Nanobody design against ribosomal silencing factor RsfS

The starting design is a 121-residue nanobody (VHH) that sits with all three CDR loops against ribosomal silencing factor RsfS from Candidatus Aerophobetes. All structures and binding effects described here are computed, not measured.

Target sequence: MRISRRKRDLIPKRLIKDAIKIVEDKKAKDIVLLNLKEISTITDYFIICGGESSLHMRSIAQELEENLSKQGVTLLNPKDFMNNRWILLDFGSIVVHIFSQAGRDFYQLERLWADAGKTIVSDQ

Starting design: QVQLQESGGGLVQAGGSLRLSCAASGRISSFNALGWYRQAPGKERELVATIYIRGSIKYADSVRGRFTIARDNAKNTVYLQMNSLNPEDTAVYYCNARFHHIYSPSPTDYWGQGTQVTVSS

Modelled complex:
């Protein structure tokens, strides 16, 4: 039965576009989109970006949660917006990773997921 | 806590064929990727073939058209059919199973002990 156990099976492209716009508008650093649809079942896409401070990271996370909630897209994982290295937001078909620079350098998530299709959205 | 056991390696003349098998202690249908890597003496380990959970397959350019990866979920086994072997295919071949974690940035890799393939000219 193909009826989705998670929203990611039915995600409209608008959700990705909206999430990217939110992180761009919040001035997130070095925004990258990874396409996991053919290589994993945990989600369809990662959005990876950076914040310049813990407050900046929290601001990005809050805007994502608030805006996407108004569109009926709920956060599926417990909030950990006080994390100063890595904030993960699971929206089902997309997962947003917000890193400090130190966290991004340590985990190197893009390298670990090199088999995913990669789109550089912003390299500032 | 997944264990992978390779078999089917050995000595074969150039132009010959071998079939490698990898038996897993866990359900292979649960892994996000299953694959074969190889390492020749003095070289880095390199990808040979990967089959992803949704069925898409990736081959190294050096083996495309000659090697075929397949899985049998009922037997919990991944296969590598190797045809038209040449001496440059000589290596230790490792089975890999990769599990993706939704709330961790790093996947978990499980590796077998390896099986030697030697292709004589």

Numbering is sequential along each chain and follows no antibody scheme. In CDR1, Asn32 hydrogen-bonds to target Ser40. In CDR2, Tyr52, Ile53 and Arg54 lie along the target loop from Lys37 to Thr41, while Tyr52 and Lys58 reach target Asp115. In CDR3, His100 sits against target Ser40, Ile42 and Trp113. The rest of that loop covers a largely nonpolar target surface that includes Trp86, Leu88, Tyr107 and Leu112.

1. The candidate changing histidine 100 to tyrosine is assessed, and the predicted verdict is beneficial. In CDR3, the histidine hydrogen-bonds to target Ser40 and rests against Ile42 and Trp113. The tyrosine keeps target Trp113 but trades the others for Ile39 and Asp115, with a hydrogen bond to the aspartate. Its longer reach and hydroxyl tip probably suit a site that is partly nonpolar and partly acidic. Binder Asn32 also moves its hydrogen bond to the backbone of target Ile39, and binder Lys58 loses its salt bridge to target Asp115. This becomes the working design.

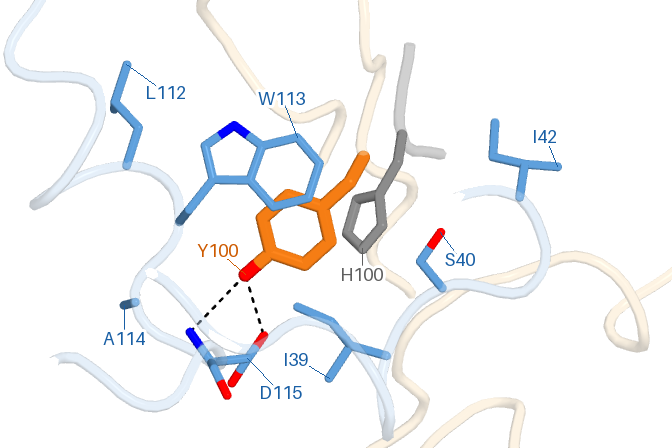
Histidine 100 to tyrosine, with the old side chain gray, the new one orange, and target residues including Ile39, Trp113 and Asp115 blue. Each close-up shows one of several predicted models, with close polar atoms joined by dashes; the description keeps to bonds found in a majority of the models.

2. Arginine 54 to tyrosine with isoleucine 102 to alanine: predicted to be a far poorer binder than the working design. Arg54 in CDR2 lies against target Glu38 and Thr41, and Ile102 in CDR3 covers target Ile42, Thr43 and Val95. The candidate cannot be placed reliably on the target, so its contacts are unknown. The lost charge, the lost nonpolar bulk or both could be responsible.

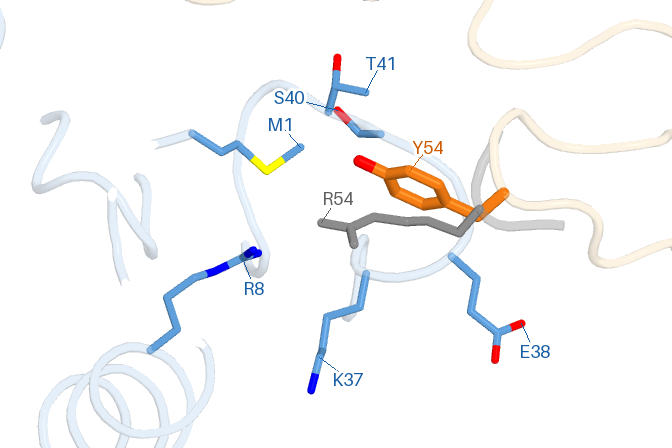
Arginine 54 to tyrosine, near target Lys37, Glu38, Ser40 and Thr41.

3. As the prediction has it, asparagine 32 to phenylalanine is a large loss for binding. Asn32 in CDR1 hydrogen-bonds to the backbone of target Ile39. A phenyl ring cannot make that bond and may be too bulky here, although there is no dependable model of the complex to check this against.

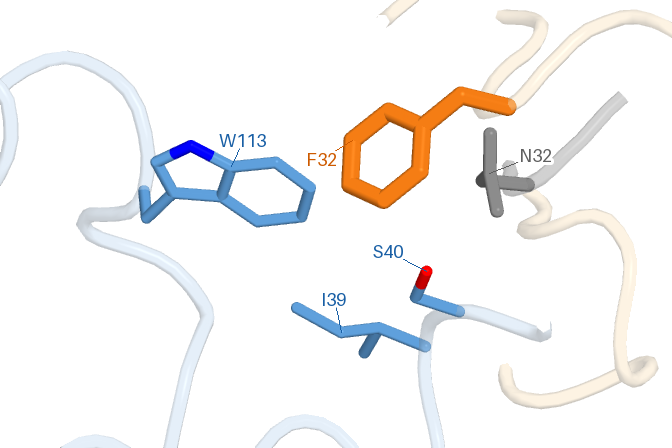
Asparagine 32 to phenylalanine, beside target Ile39, Ser40 and Trp113.

4. The proline 105 to leucine candidate, modelled with the target, is seemingly a weaker binder. Pro105 in CDR3 rests on target Trp86 and Tyr107. Leucine keeps both and also reaches target Phe99 and Leu109, while binder Ile102 slips off target Thr43. The wider contact does not explain the setback. Proline restricts the backbone, so it may be holding the loop in a useful shape.

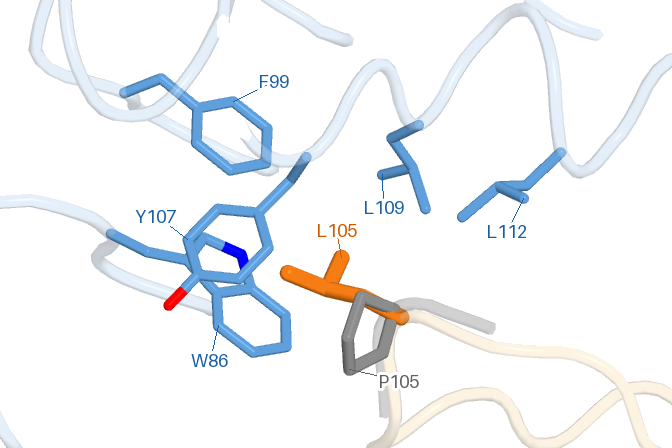
Proline 105 to leucine, among target Trp86, Phe99, Tyr107 and Leu109.

5. For arginine 98 to asparagine with tyrosine 100 to phenylalanine, the computed verdict is strongly detrimental. Both CDR3 residues engage target Asp115, the arginine by a salt bridge and the tyrosine by a hydrogen bond. The mutations remove the charge and the hydroxyl together, and no convincing binding mode emerges. Depriving the aspartate of partners is a plausible cause, but the two effects cannot be separated.

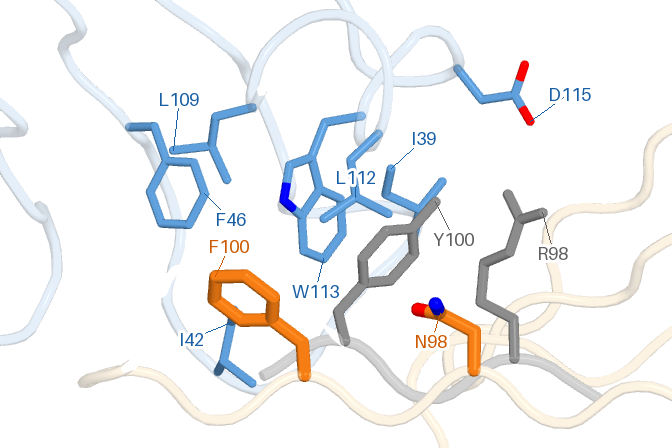
Arginine 98 to asparagine and tyrosine 100 to phenylalanine, with target Ile39, Trp113 and Asp115.

6. Alanine 33 to valine in the binder: expected to bind better than the working design. The CDR1 alanine only grazes target Asp115, whereas valine packs against it, probably filling a small gap with its extra methyl groups. In CDR3, Ile102 also exchanges target Thr43 for Phe46, a more hydrophobic partner. Val33 joins Tyr100 in the working design.

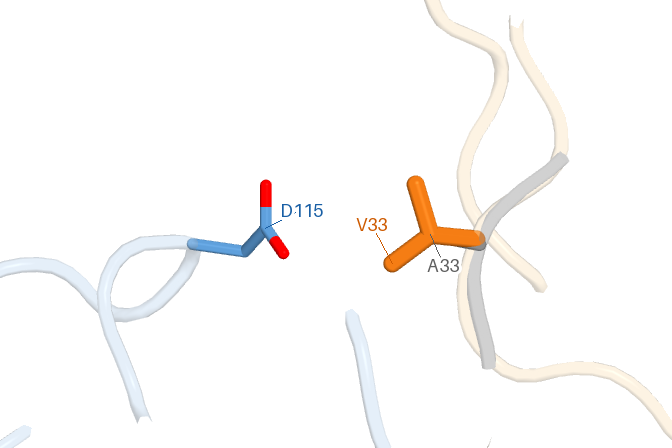
Alanine 33 to valine, next to target Asp115.

7. Going by the model, valine 33 to tyrosine with tyrosine 52 to lysine is a heavy loss for binding. Tyr33 keeps the valine's contact with target Asp115, adds a hydrogen bond to it and reaches Ile39. In CDR2, Lys52 retains only target Ile39, giving up the tyrosine's contacts with Glu38 and Asp115. Binder Arg98 also loses its salt bridge, and binder Arg54 its backbone bond to target Glu38. The pair seems to disturb more of the interface than it replaces.

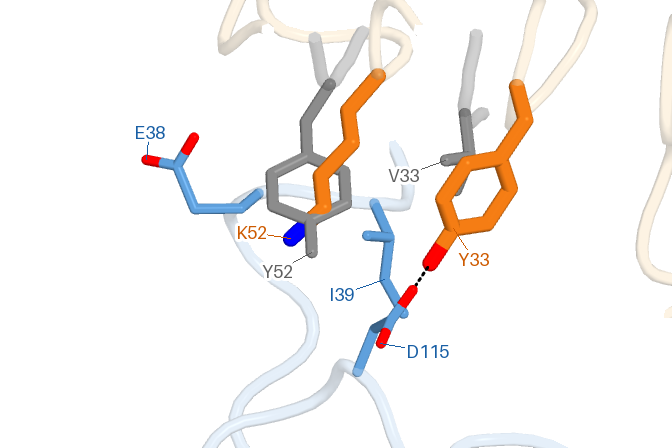
Valine 33 to tyrosine and tyrosine 52 to lysine, with target Glu38, Ile39 and Asp115.

8. Asparagine 32 to phenylalanine, now modelled with Val33 present, appears to bind far more weakly. As in candidate 3, it removes the amide that bonds to the backbone of target Ile39, and the nanobody's placement becomes uncertain. The neighbouring valine evidently does not make the ring acceptable.

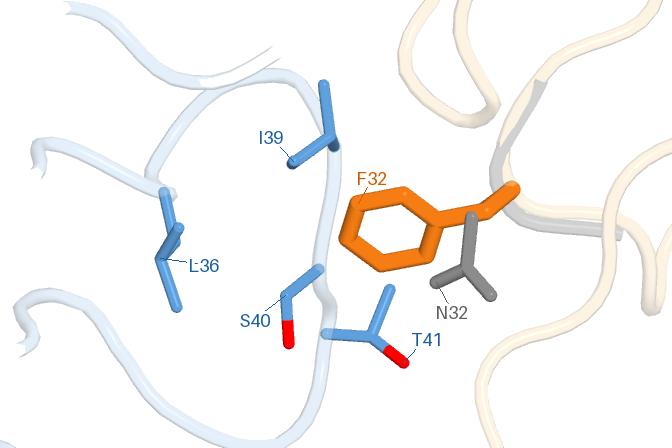
Asparagine 32 to phenylalanine, laid onto the earlier design's pose, near target Leu36, Ile39, Ser40 and Thr41.

9. The isoleucine 57 to threonine candidate is assessed, and the predicted verdict is inconsequential. Neither side chain at this CDR2 position keeps in contact with the target, which probably explains why the added polarity matters little. The working design retains isoleucine.

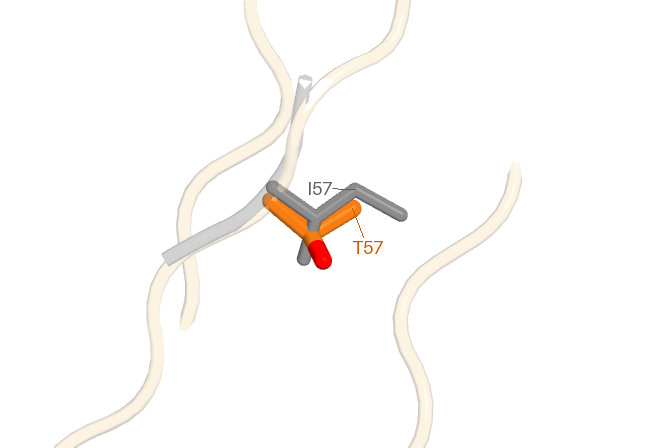
Isoleucine 57 to threonine, with no target residue close enough to draw.

10. Arginine 98 to leucine: predicted to be a much poorer binder than the working design. The salt bridge to target Asp115 disappears, and leucine finds no lasting contact in its place. Binder Tyr100 also leaves the aspartate and bonds to the backbone of target Leu112. This single mutation suggests that Arg98 both balances the target's charge and helps position Tyr100.

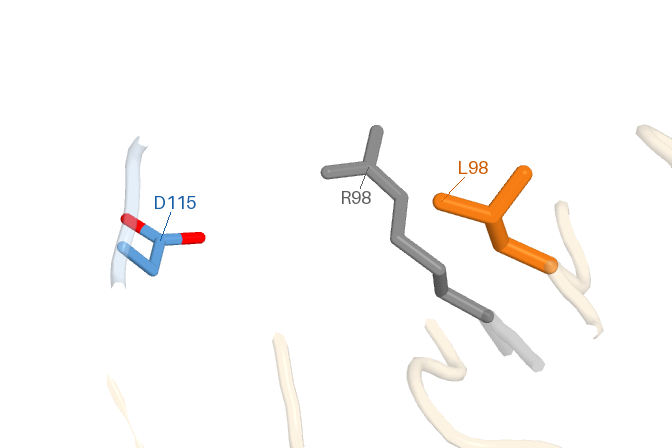
Arginine 98 to leucine, beside target Asp115.

11. On the computed evidence, arginine 54 to glutamate is a major loss for binding. The backbone bond and packing with target Glu38 survive, but the hydrogen bond to the backbone of target Ser40 does not. Binder Ser56 loses its bond to target Glu38, and binder Tyr103 its contact with target Asn77. A likely cause is the negative charge brought alongside an acidic target residue.

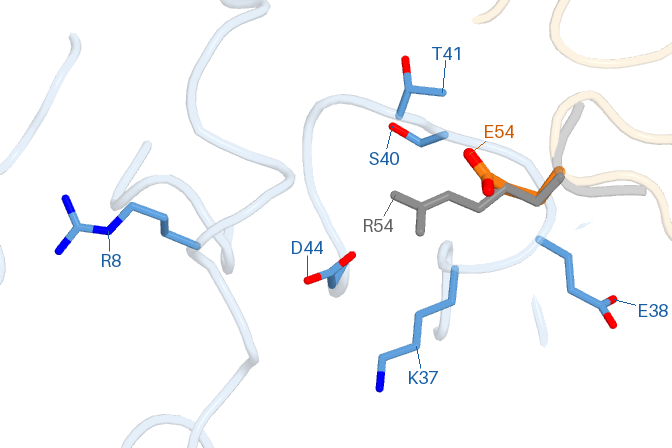
Arginine 54 to glutamate, near target Arg8, Glu38, Ser40 and Asp44.

12. Modelled in the complex, the candidate with serine 56 to asparagine and tyrosine 100 to leucine looks a far weaker binder. Asn56 in CDR2 meets target Glu38 much as the serine does. Leu100 lies against target Leu112 and Trp113 but abandons Ile39 and Asp115, and the salt bridge from binder Arg98 goes too. The contacts point toward position 100, although neither mutation is tested alone.

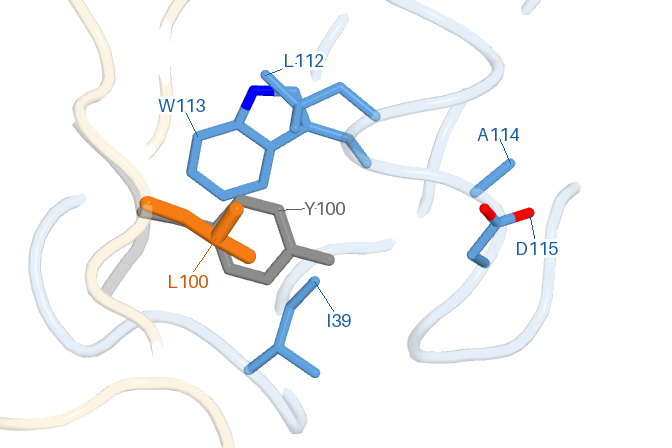
Tyrosine 100 to leucine, with target Ile39, Leu112, Trp113 and Asp115.

13. For arginine 54 to aspartate, the predicted verdict is severely detrimental. Aspartate keeps the backbone bond and packing with target Glu38, but the two negative charges now sit close together. The bond to target Ser40 is lost, as is the one from binder Ser56 to target Glu38. New contacts from binder Asn32 and Pro105 do not compensate. Together with candidate 11, this suggests that charge repulsion makes acids unsuitable here.

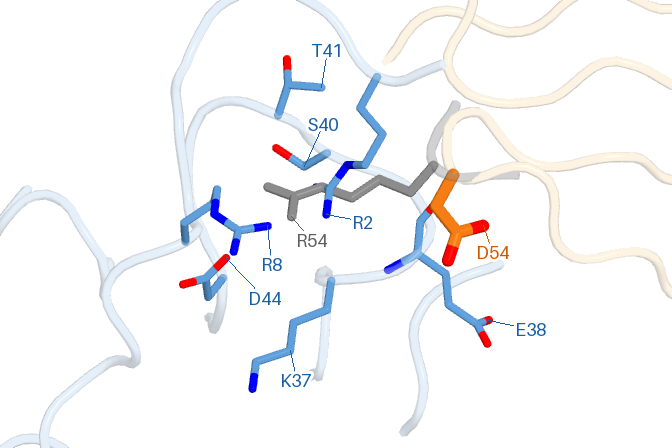
Arginine 54 to aspartate, near target Lys37, Glu38, Ser40 and Asp44.

14. Phenylalanine 99 to arginine with serine 104 to alanine, both in the binder's CDR3: expected to bind better than the working design. Position 99 has no persistent target contact before or after. Ala104, like the serine, only brushes target Trp86 and Trp113, and now Leu109 as well. Binder Pro105 gains a backbone hydrogen bond to target Trp113, while binder Tyr52 loses its bond to target Asp115. The loop may settle more favorably, but direct contacts explain little and neither mutation can take the credit alone. Both enter the working design.

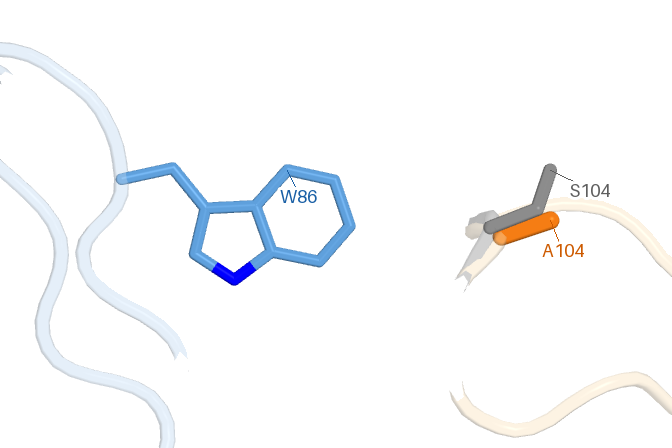
Serine 104 to alanine, next to target Trp86.

15. As the prediction has it, arginine 54 to lysine is a non-event for binding. Lysine preserves the positive charge, the backbone bond to target Glu38 and the packing against Glu38 and Thr41. It drops the bond to target Ser40, while binder Tyr52 regains its bond to target Asp115. Both acidic candidates also lack the Ser40 bond, so charge is the better explanation for their results. Arg54 stays.

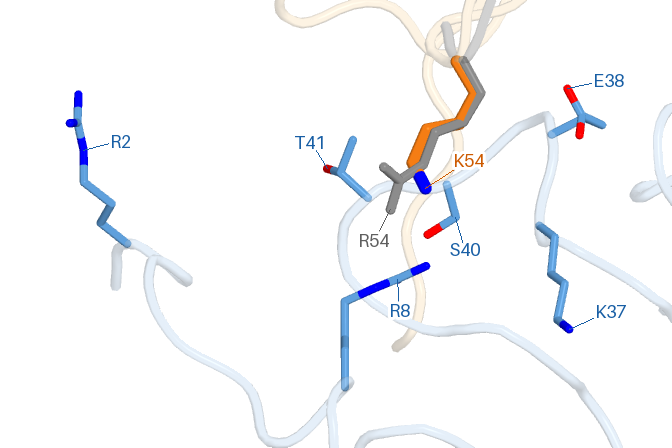
Arginine 54 to lysine, near target Lys37, Glu38, Ser40 and Thr41.

16. The isoleucine 28 to leucine candidate, modelled with the target, is seemingly no different as a binder. Neither isomer at this CDR1 position holds a target contact. Binder Arg54 comes near target Arg8 and loses its bond to target Ser40, another hint that this bond is dispensable. The mutation is not carried forward.

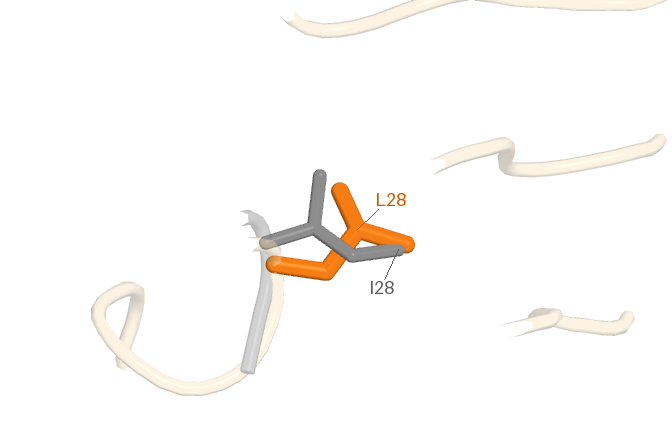
Isoleucine 28 to leucine, with no target residue near enough to show.

17. The tyrosine 100 to histidine candidate is assessed, and the computed verdict is strongly detrimental. The reversal removes the side chain that spans target Ile39, Trp113 and Asp115, and the complex can no longer be modelled with confidence. This agrees with candidate 1, and suggests that the shorter histidine cannot replace tyrosine's link to the aspartate.

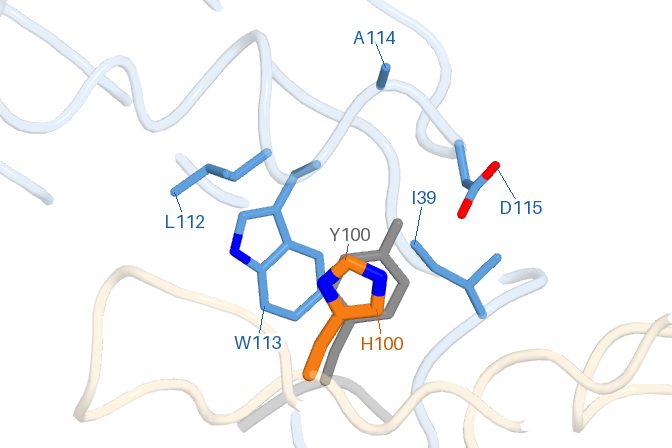
Tyrosine 100 to histidine, with target Ile39, Trp113 and Asp115.

18. Tyrosine 52 to histidine with serine 56 to lysine: predicted to bind far more poorly than the working design. In CDR2, His52 keeps target Ile39 but no longer reaches Asp115. Lys56 lies against target Glu38 without the serine's hydrogen bond, and forms no salt bridge despite the opposite charges. Binder Ile102 also loses target Phe46, and binder Pro105 its bond to target Trp113. Either mutation could be unsettling the fit.

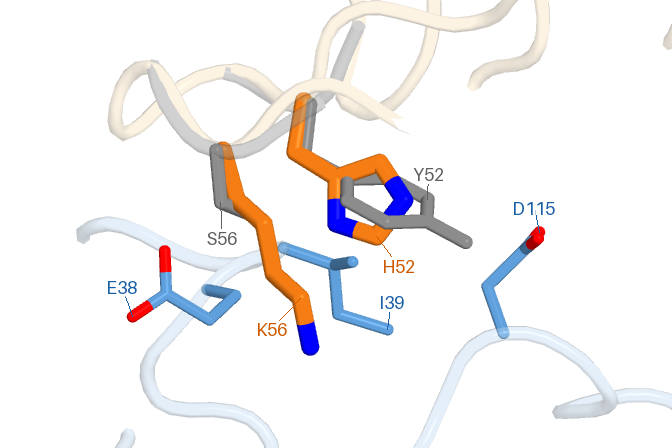
Tyrosine 52 to histidine and serine 56 to lysine, with target Glu38, Ile39 and Asp115.

The best design overall is candidate 14, which carries alanine 33 to valine, phenylalanine 99 to arginine, histidine 100 to tyrosine and serine 104 to alanine. It is predicted to bind far better than the starting design, and its interface is modelled with confidence.

Final design: QVQLQESGGGLVQAGGSLRLSCAASGRISSFNVLGWYRQAPGKERELVATIYIRGSIKYADSVRGRFTIARDNAKNTVYLQMNSLNPEDTAVYYCNARRYHIYAPSPTDYWGQGTQVTVSS

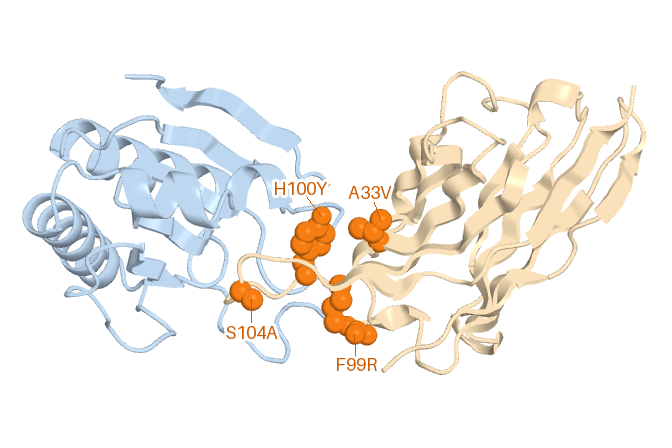
The whole final complex, with the target pale blue, the binder pale orange and the side chains that differ from the start as orange spheres.

The predictions favor a binder that surrounds target Asp115, with arginine at 98 for a salt bridge, tyrosine at 100 for a hydrogen bond and ring packing, and a compact valine at 33. Binder Tyr52 also rests there, though it is only ever replaced alongside another mutation. Along the target loop from Glu38 to Thr41, they favor the small polar asparagine at binder position 32 and a long positive side chain, arginine or lysine, at 54. Binder Ile53 adds packing and Ser56 a hydrogen bond.

Over the target's nonpolar surface, the predictions prefer proline to leucine at binder position 105, and favor Arg99 and Ala104 as a pair. Binder Ile102, Tyr103 and Pro107 supply further packing, but their individual worth is untested. Positions 28 and 57 tolerate the changes tried. The changes to avoid, by these predictions, are a bulky ring at 32, an acid at 54, and substitutions that draw Arg98 or Tyr100 away from target Asp115.